# Designing a nanobody against the protease Prp

The target is the ribosomal processing cysteine protease Prp: MIRVTVLVDSEQHYAGIQMLGHAGLSDDHQEGQELVCAAVSALTFNMTNSVEQFTEDSFEVDQEEKSGAFHFRFTSNISSGSQLLMNSLVLGLQDIEEEYGEPYIKIRFKEV

The starting binder is a 112-residue nanobody: EVQLVESGGGLVQAGGSLRLSCVASGIDVENNRMAWYRQPPGNERDWVATINSRNPYYADSVKGRFTVSRDNAKNTLYLQMNSLEPEDTATYYCWDRRNQIWGQGTLVTVSS

This is the structural model for those sequences.
């Protein structure tokens, strides 16, 4: 299961995202695991690359392939462009959660 | 301006039922994808249920016990919660997917 935590700031903007794990574990169908992991990875890297390419915003990113860990956090003001990119990412992840559910993905929101 | 106001929370014994309401302004609940989330004490805010144009979707933990619906004439989203368990204790939030805006929440406490 991919556990996703979306960080929400006091202005209700998405200030970061944390991910841990891989889609599906010991009892899951391998085809569903590959599809969910690929979809989550594509959306996540597209968001990160888009923030880097199209905005001036500062951020930190850390990832670890073995655990499936991914940590992204803005370290500056969050531009309207970055807000849109984060909203787009969250929308896509929520669509995956609604379609596949547990044991593949679970999204939580945490106020920071 | 979009506003969401939740109500209907309270104290209920395990096995009981509650109906939560979310009155919306600035959007039409009929034409929007809307959701319920919940935040247990000391924890992150988790997805509970979504209603879109065609189908409702539920987290595995609430399937068969909770029902999301809407009343377009009152511009109100509902969450009918049956067979409540102590682990359902949380602040429940209405969420507007289009604008990605939360309400203030309503507290549900389920006593054992």
């Amino acid at each position: 299961m991919i556990r996703v935590t979306v960080l929400v700031d006091s202005e209700q903007h998405y200030a970061g995202i944390q991910m841990l794990g891989h889609a599906g574990l010991s009892d899951d169908h391998q085809e569903g695991q590959e599809l969910v992991c690929a979809a989550v990875s594509a959306l996540t890297f597209n968001m990160t690359n888009s923030v880097e390419q199209f905005t001036e915003d500062s951020f930190e990113v850390d990832q670890e392939e073995k655990s499936g860990a991914f940590h992204f956090r803005f370290t500056s003001n969050i531009s309207s462009g970055s807000q849109l990119l984060m909203n787009s990412l969250v929308l896509g992840l929520q669509d995956i959660e609604e379609e596949y559910g547990e044991p593949y993905i679970k999204i939580r929101f945490k106020e920071v | 301006e979009v506003q969401l106001v939740e109500s209907g929370g309270g104290l209920v014994q395990a096995g009981g039922s509650l109906r939560l309401s979310c009155v919306a302004s600035g959007i039409d609940v009929e034409n929007n994808r809307m959701a319920w989330y919940r935040q247990p004490p000391g924890n992150e805010r988790d997805w509970v249920a979504t209603i879109n144009s065609r189908n409702p979707y539920y987290a595995d933990s609430v399937k068969g016990r909770f029902t999301v619906s809407r009343d377009n004439a009152k511009n109100t989203l509902y969450l009918q919660m049956n067979s409540l368990e102590p682990e359902d204790t949380a602040t429940y939030y209405c969420w507007d997917r289009r604008n990605q805006i939360w309400g203030q929440g309503t507290l549900v406490t389920v006593s054992s």

The site combines a helical stretch of the target (N87 to E99), a strand (K106 to E111) and the loop residues Q12 and Y14. Numbering runs sequentially along each chain, without an antibody scheme. All structures and outcomes here are computational estimates, and none has been measured. Each round is compared with the parent sequence, the best design up to that point.

## The binder's CDR loops

Round 1 makes the mutation R33K in CDR1, which is predicted to be neutral. The charge stays positive, and neither the starting binder nor the variant docks convincingly, so there are no contacts to compare.

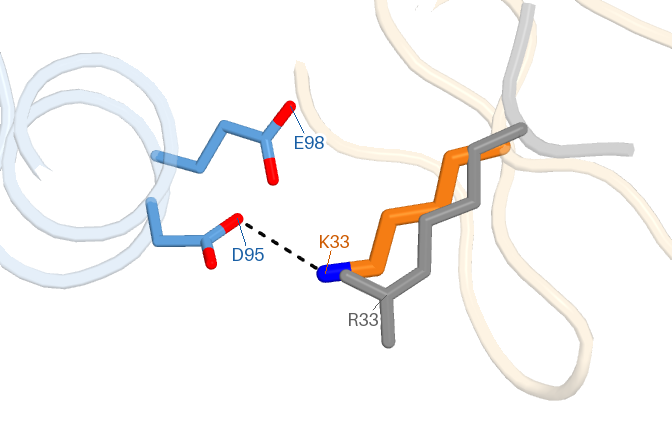
Binder R33K near target D95 and E98, with the old side chain gray, the new one orange and target residues blue. The close-ups each come from a single predicted structure, whose polar contacts are dashed; a bond that most other predictions lack is treated as absent in the text.

Round 2 pairs S53E in CDR2 with R97Q in CDR3, and predicted affinity hardly moves. The binder becomes more negative but still has no reliable placement.

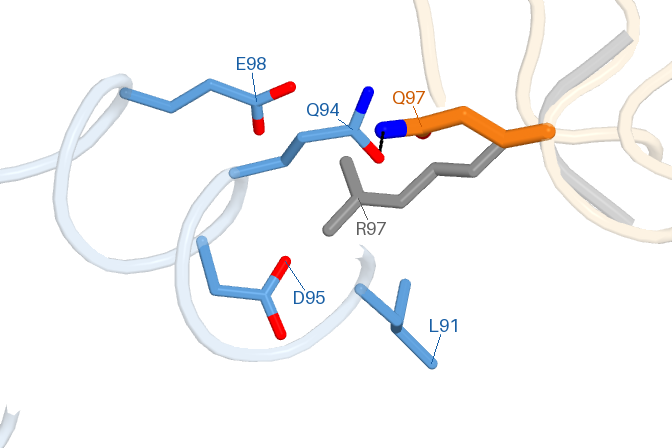
Binder R97Q with target L91, Q94, D95 and E98.

In round 3, Y57W in CDR2 is expected to hurt. The ring grows larger, but without a settled pose, contacts cannot explain why.

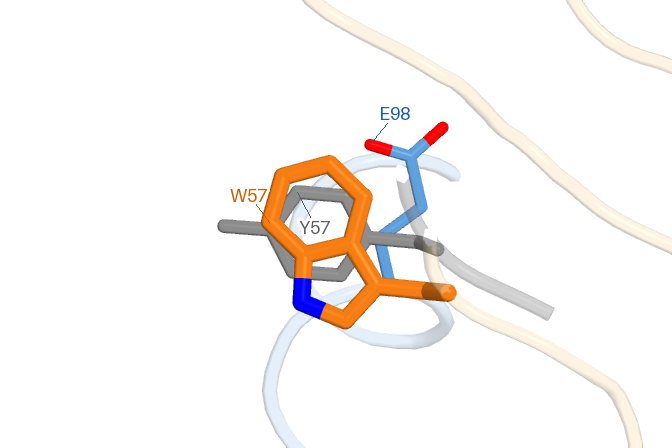
Binder Y57W with target E98.

R97L in CDR3, the mutation of round 4, comes out behind in the prediction. A hydrophobic side chain replaces a charged one, and the docking remains uncertain.

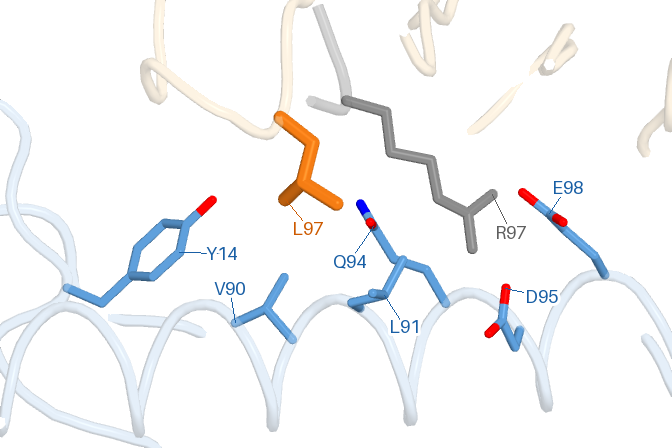
Binder R97L with target L91, Q94, D95 and E98.

Round 5 tries Q100W in CDR3, and predicted affinity falls. A bulky ring replaces a flexible amide, again with no trustworthy contacts to interpret. The starting binder remains the parent sequence.

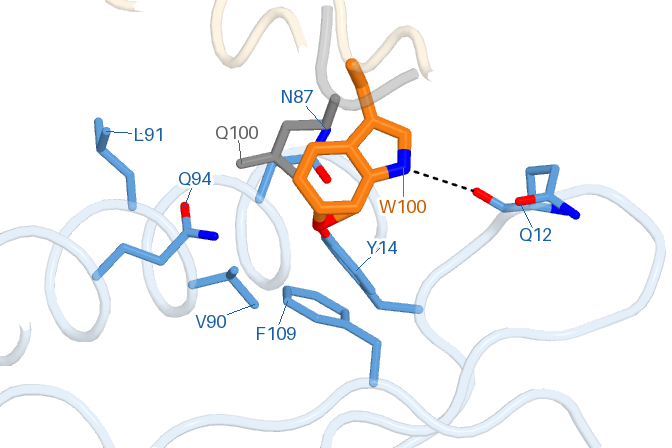
Binder Q100W with target Y14, N87, V90 and Q94.

## Around target Y14 and Q94

Round 6 combines N55R in CDR2 with W95Q in CDR3, and the pair is predicted to stabilize the complex. A credible pose appears, with binder R55 grazing target E99 and binder Q95 lightly touching target Y14 and Q94. A positive charge plausibly suits the acidic end of the helix, and a slim amide its polar neighbors, but this round cannot divide the credit. Both mutations enter the parent sequence.

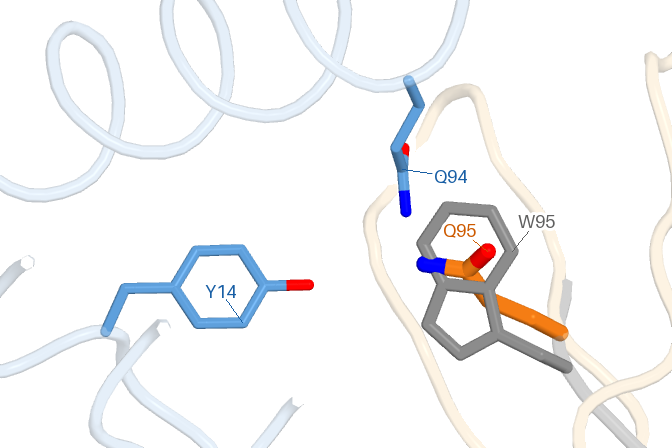
Binder W95Q with target Y14 and Q94.

Round 7 makes R97D and Q100N, both in CDR3, and predicted affinity falls sharply. In the parent sequence, binder R97 rests against target L91 and Q94, hydrogen-bonds to Q94 and forms a salt bridge with E98. Binder Q100 hydrogen-bonds to target Y14 and Q94 and lies against Y14 and N87. The variant has no dependable pose. Aspartate may be repelled by the target's acids, and asparagine may be too short.

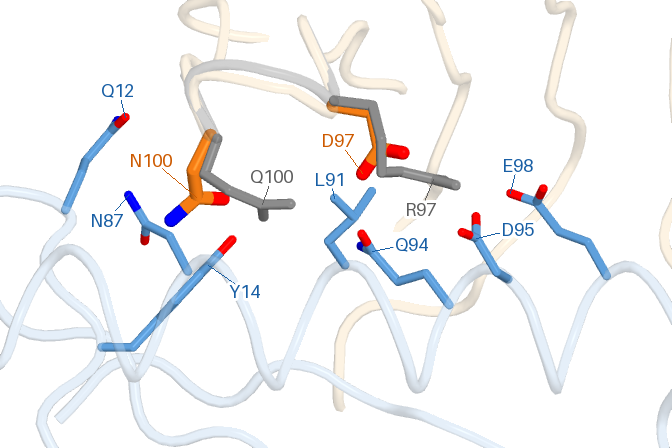
Binder R97D and Q100N laid onto the earlier pose, with target Y14, Q94, D95 and E98.

In round 8, the CDR3 mutations Q95W and R97N are together expected to hurt. Bulk returns beside target Y14 and Q94, the salt bridge to target E98 loses its arginine, and the docking becomes uncertain again. Either change could be responsible.

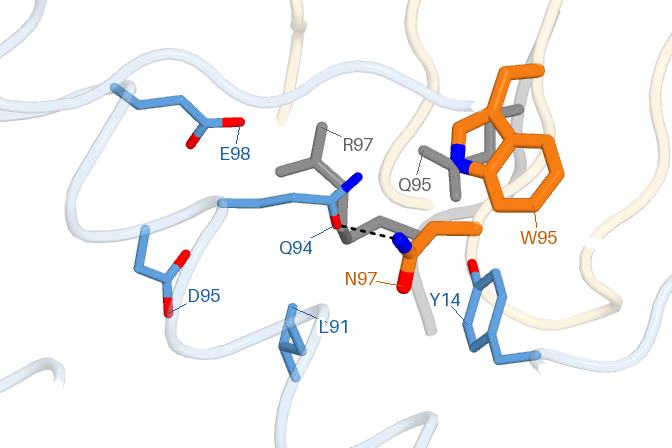
Binder Q95W and R97N with target Y14, Q94, D95 and E98.

## Facing target D95 and E98

Round 9 returns to Y57W in CDR2, which now comes out far ahead in the prediction. Both rings lie against target E98, so the local contact explains little. Elsewhere, binder R33 gains a salt bridge to target E98, binder D46 trades packing for a salt bridge with target K106, and binder Y93 hydrogen-bonds to target E111. Binder E44 lets go of target R108 and F109. The larger ring may reseat the binder, and the contrast with round 3 shows how much a mutation's effect depends on its background. W57 is carried forward.

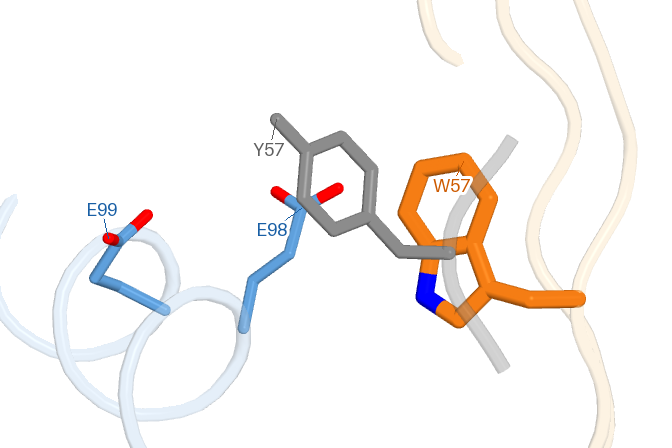
Binder Y57W with target E98 and E99.

R33H in CDR1, tried in round 10, is predicted to be strongly deleterious. Binder R33 forms salt bridges with target D95 and E98, whereas the variant finds no clear pose. Histidine is shorter and mostly uncharged at neutral pH, so it probably cannot serve these acids.

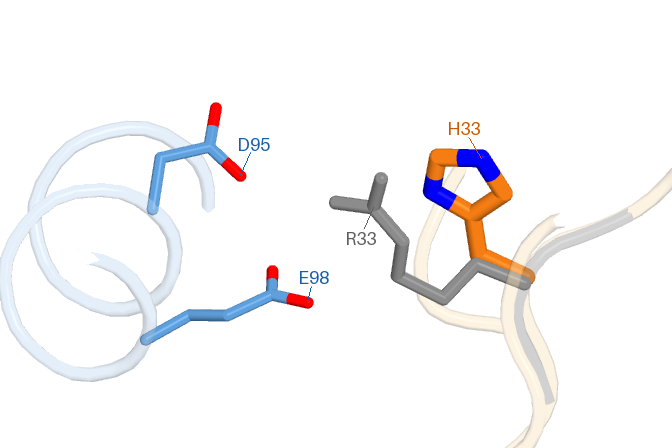
Binder R33H laid onto the earlier pose, with target D95 and E98.

Round 11 joins R33K in CDR1 to P56T in CDR2, and predicted affinity rises. Lysine, long and positive like arginine, keeps the salt bridges to target D95 and E98. Neither residue at binder position 56 holds a lasting contact. Binder W47 now packs against target E97 and E98, and binder T50 hydrogen-bonds to E98, while binder R45, D46 and Y93 lose contacts along the target strand. Removing proline might let CDR2 adjust, but neither mutation is isolated here. Both are kept.

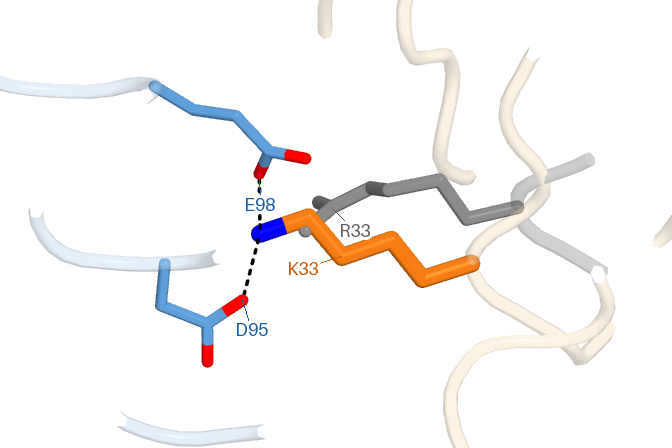
Binder R33K with target D95 and E98.

Round 12, with T50L in CDR2 and R97V in CDR3, is predicted to destabilize the complex. Binder L50 still touches target E98 but lacks the hydroxyl that bonded to it. Binder V97 only brushes target L91 and Q94, giving up the hydrogen bond to Q94 and the salt bridges to D95 and E98. The strand contacts lost in round 11 return, but binder W47 and R55 lose their hold on target E97, E98 and E99. The trade suggests that this acidic surface prefers polar partners.

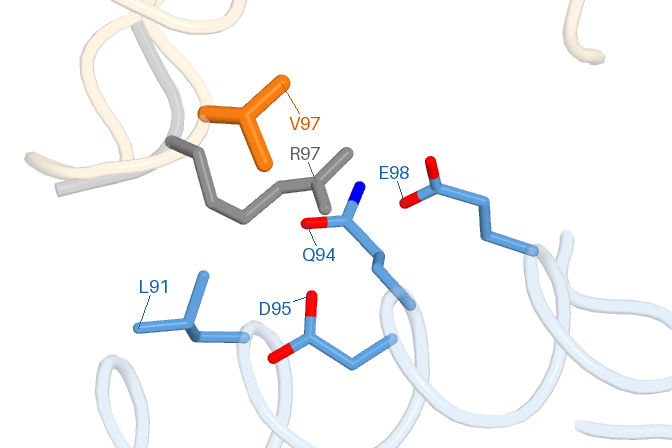
Binder R97V with target L91, Q94, D95 and E98.

## CDR3 and the target helix

Round 13 introduces N99S in CDR3, which is predicted to be beneficial. Asparagine and serine each just graze target N87, but binder Q95 gains a hydrogen bond to target Y14. The effect may be indirect, through a small adjustment of the loop. S99 joins the parent sequence.

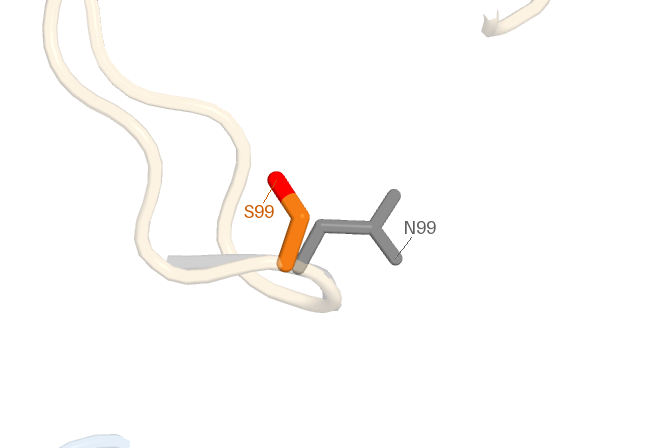
Binder N99S, with no target residue close enough to be drawn.

With R97N alone in round 14, predicted affinity drops steeply. Arginine's contacts with target L91, Q94, D95 and E98 vanish, and the binder adopts a different pose, in which N97 packs against and hydrogen-bonds to target S58 and the backbone of F59. A short, neutral amide apparently cannot anchor CDR3 at the original site.

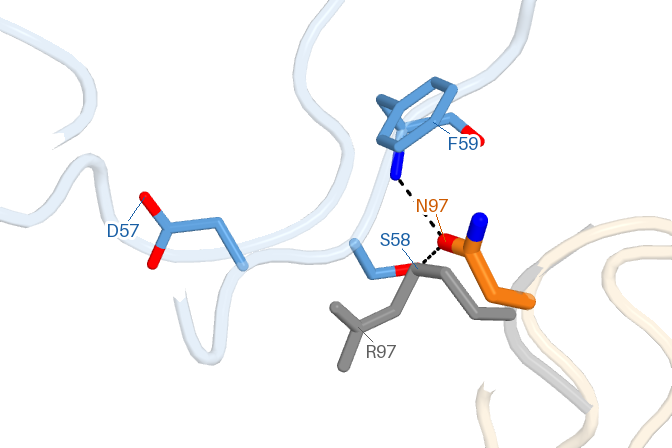
Binder R97N, with the old binder laid onto the new pose, near target D57, S58 and F59.

Round 15 makes K33E in CDR1 and R97T in CDR3, and the pair comes out far behind in the prediction. Binder K33 and R97 each formed salt bridges with target D95 and E98. With one charge reversed and the other removed, no reliable pose remains, probably because attraction has given way to repulsion.

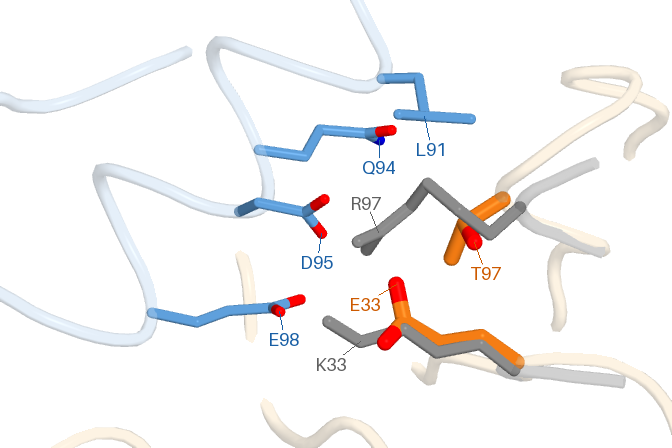
Binder K33E and R97T laid onto the earlier pose, with target L91, Q94, D95 and E98.

In round 16, R55N in CDR2 and S99G in CDR3 are together expected to hurt. Binder R55 had a salt bridge to target E99, and asparagine makes no persistent contact. Glycine grazes target N87 as serine did, but binder Q95 loses its hydrogen bond to target Y14. Lost charge, a looser loop or both could account for the result.

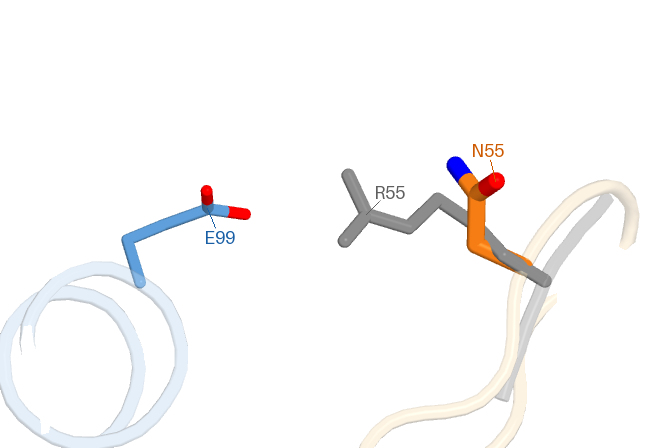
Binder R55N with target E99.

Round 17 tests Q95W in CDR3 by itself, and it is predicted to destabilize the complex severely. Binder Q95 hydrogen-bonds to target Y14 and Q94, whereas tryptophan only leans on Q94. Binder R97 and Q100 also lose their hydrogen bonds to target Q94, and Q100 leaves target V90, though it gains a bond to N87. The ring seems to crowd a polar network, which supports a real contribution from W95Q in round 6.

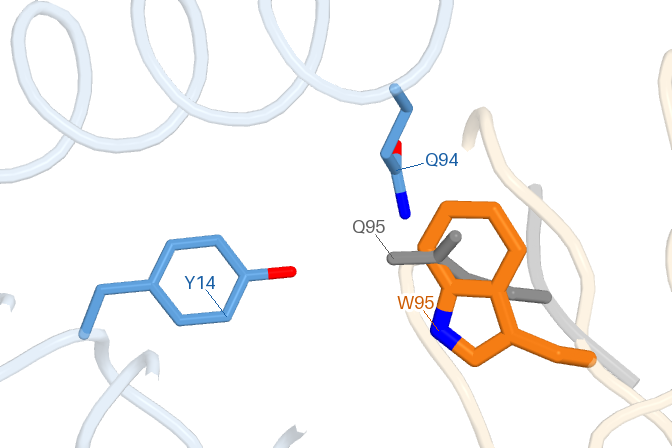
Binder Q95W with target Y14 and Q94.

R97K and Q100L, the CDR3 mutations of round 18, are predicted to be highly deleterious together. Binder K97 keeps the hydrogen bond to target Q94 and the salt bridge to E98, but loses the D95 bridge and the packing on L91 and Q94. Binder L100 cannot form side-chain hydrogen bonds and retains only packing on target Y14. Binder Q95 also loses its bonds to target Y14 and Q94, and binder W102 its bond to Y14. The network appears to unravel, though neither mutation can be blamed alone.

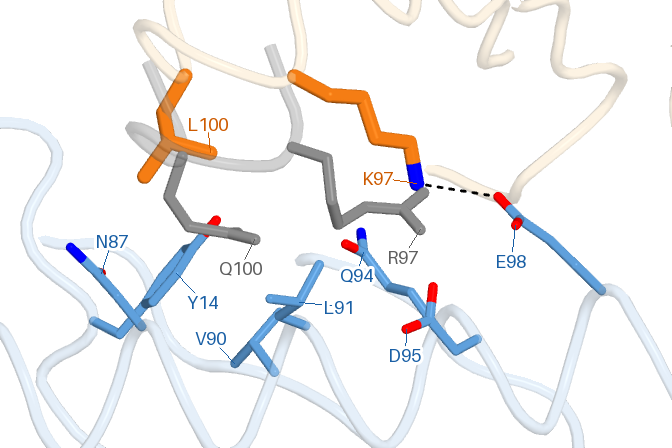
Binder R97K and Q100L with target Y14, L91, Q94, D95 and E98.

Round 19 tries R97H in CDR3, and predicted affinity falls. Histidine preserves the packing on target L91 and Q94, but not the hydrogen bond to Q94 or the salt bridges to D95 and E98. Packing alone seems insufficient here.

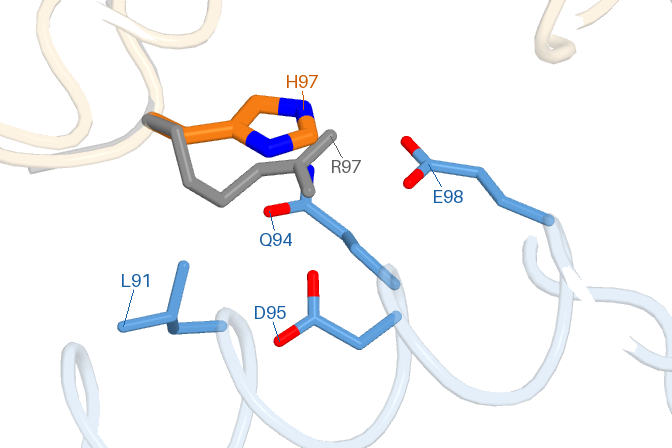
Binder R97H with target L91, Q94, D95 and E98.

## The whole interface

The best design is the one from round 13, carrying R33K, N55R, P56T, Y57W, W95Q and N99S. It comes out far ahead of the start in the prediction and has a confidently modelled interface.

Its sequence is: EVQLVESGGGLVQAGGSLRLSCVASGIDVENNKMAWYRQPPGNERDWVATINSRRTWYADSVKGRFTVSRDNAKNTLYLQMNSLEPEDTATYYCQDRRSQIWGQGTLVTVSS

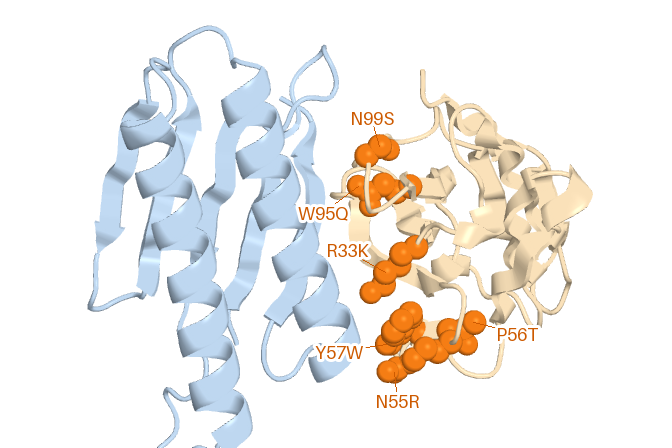
The final complex, with the target pale blue, the binder pale orange and side chains that differ from the start as orange spheres.

The predictions favor long, positive side chains facing the target's acids: lysine or arginine at binder position 33 and arginine at 97 for target D95 and E98, with arginine at 55 for target E99. Binder R97 also packs against target L91 and bonds to Q94, a combination no tested replacement reproduces. Around target E98, the favored design offers the hydroxyl of binder T50 and the rings of W47 and W57, the last also hydrogen-bonding to target E99.

At target Y14 and Q94, the predictions favor hydrogen-bonding glutamines at binder positions 95 and 100, with serine nearby at 99. Binder framework residues Y37, E44, R45, D46 and W102 meet the target strand, including salt bridges to K106 and E111 and a backbone hydrogen bond to F109, but no round mutates them.

The predictions argue against short, uncharged or acidic residues at binder positions 33 and 97, a bulky ring at 95 and, less certainly, hydrophobic replacements at 50 and 100.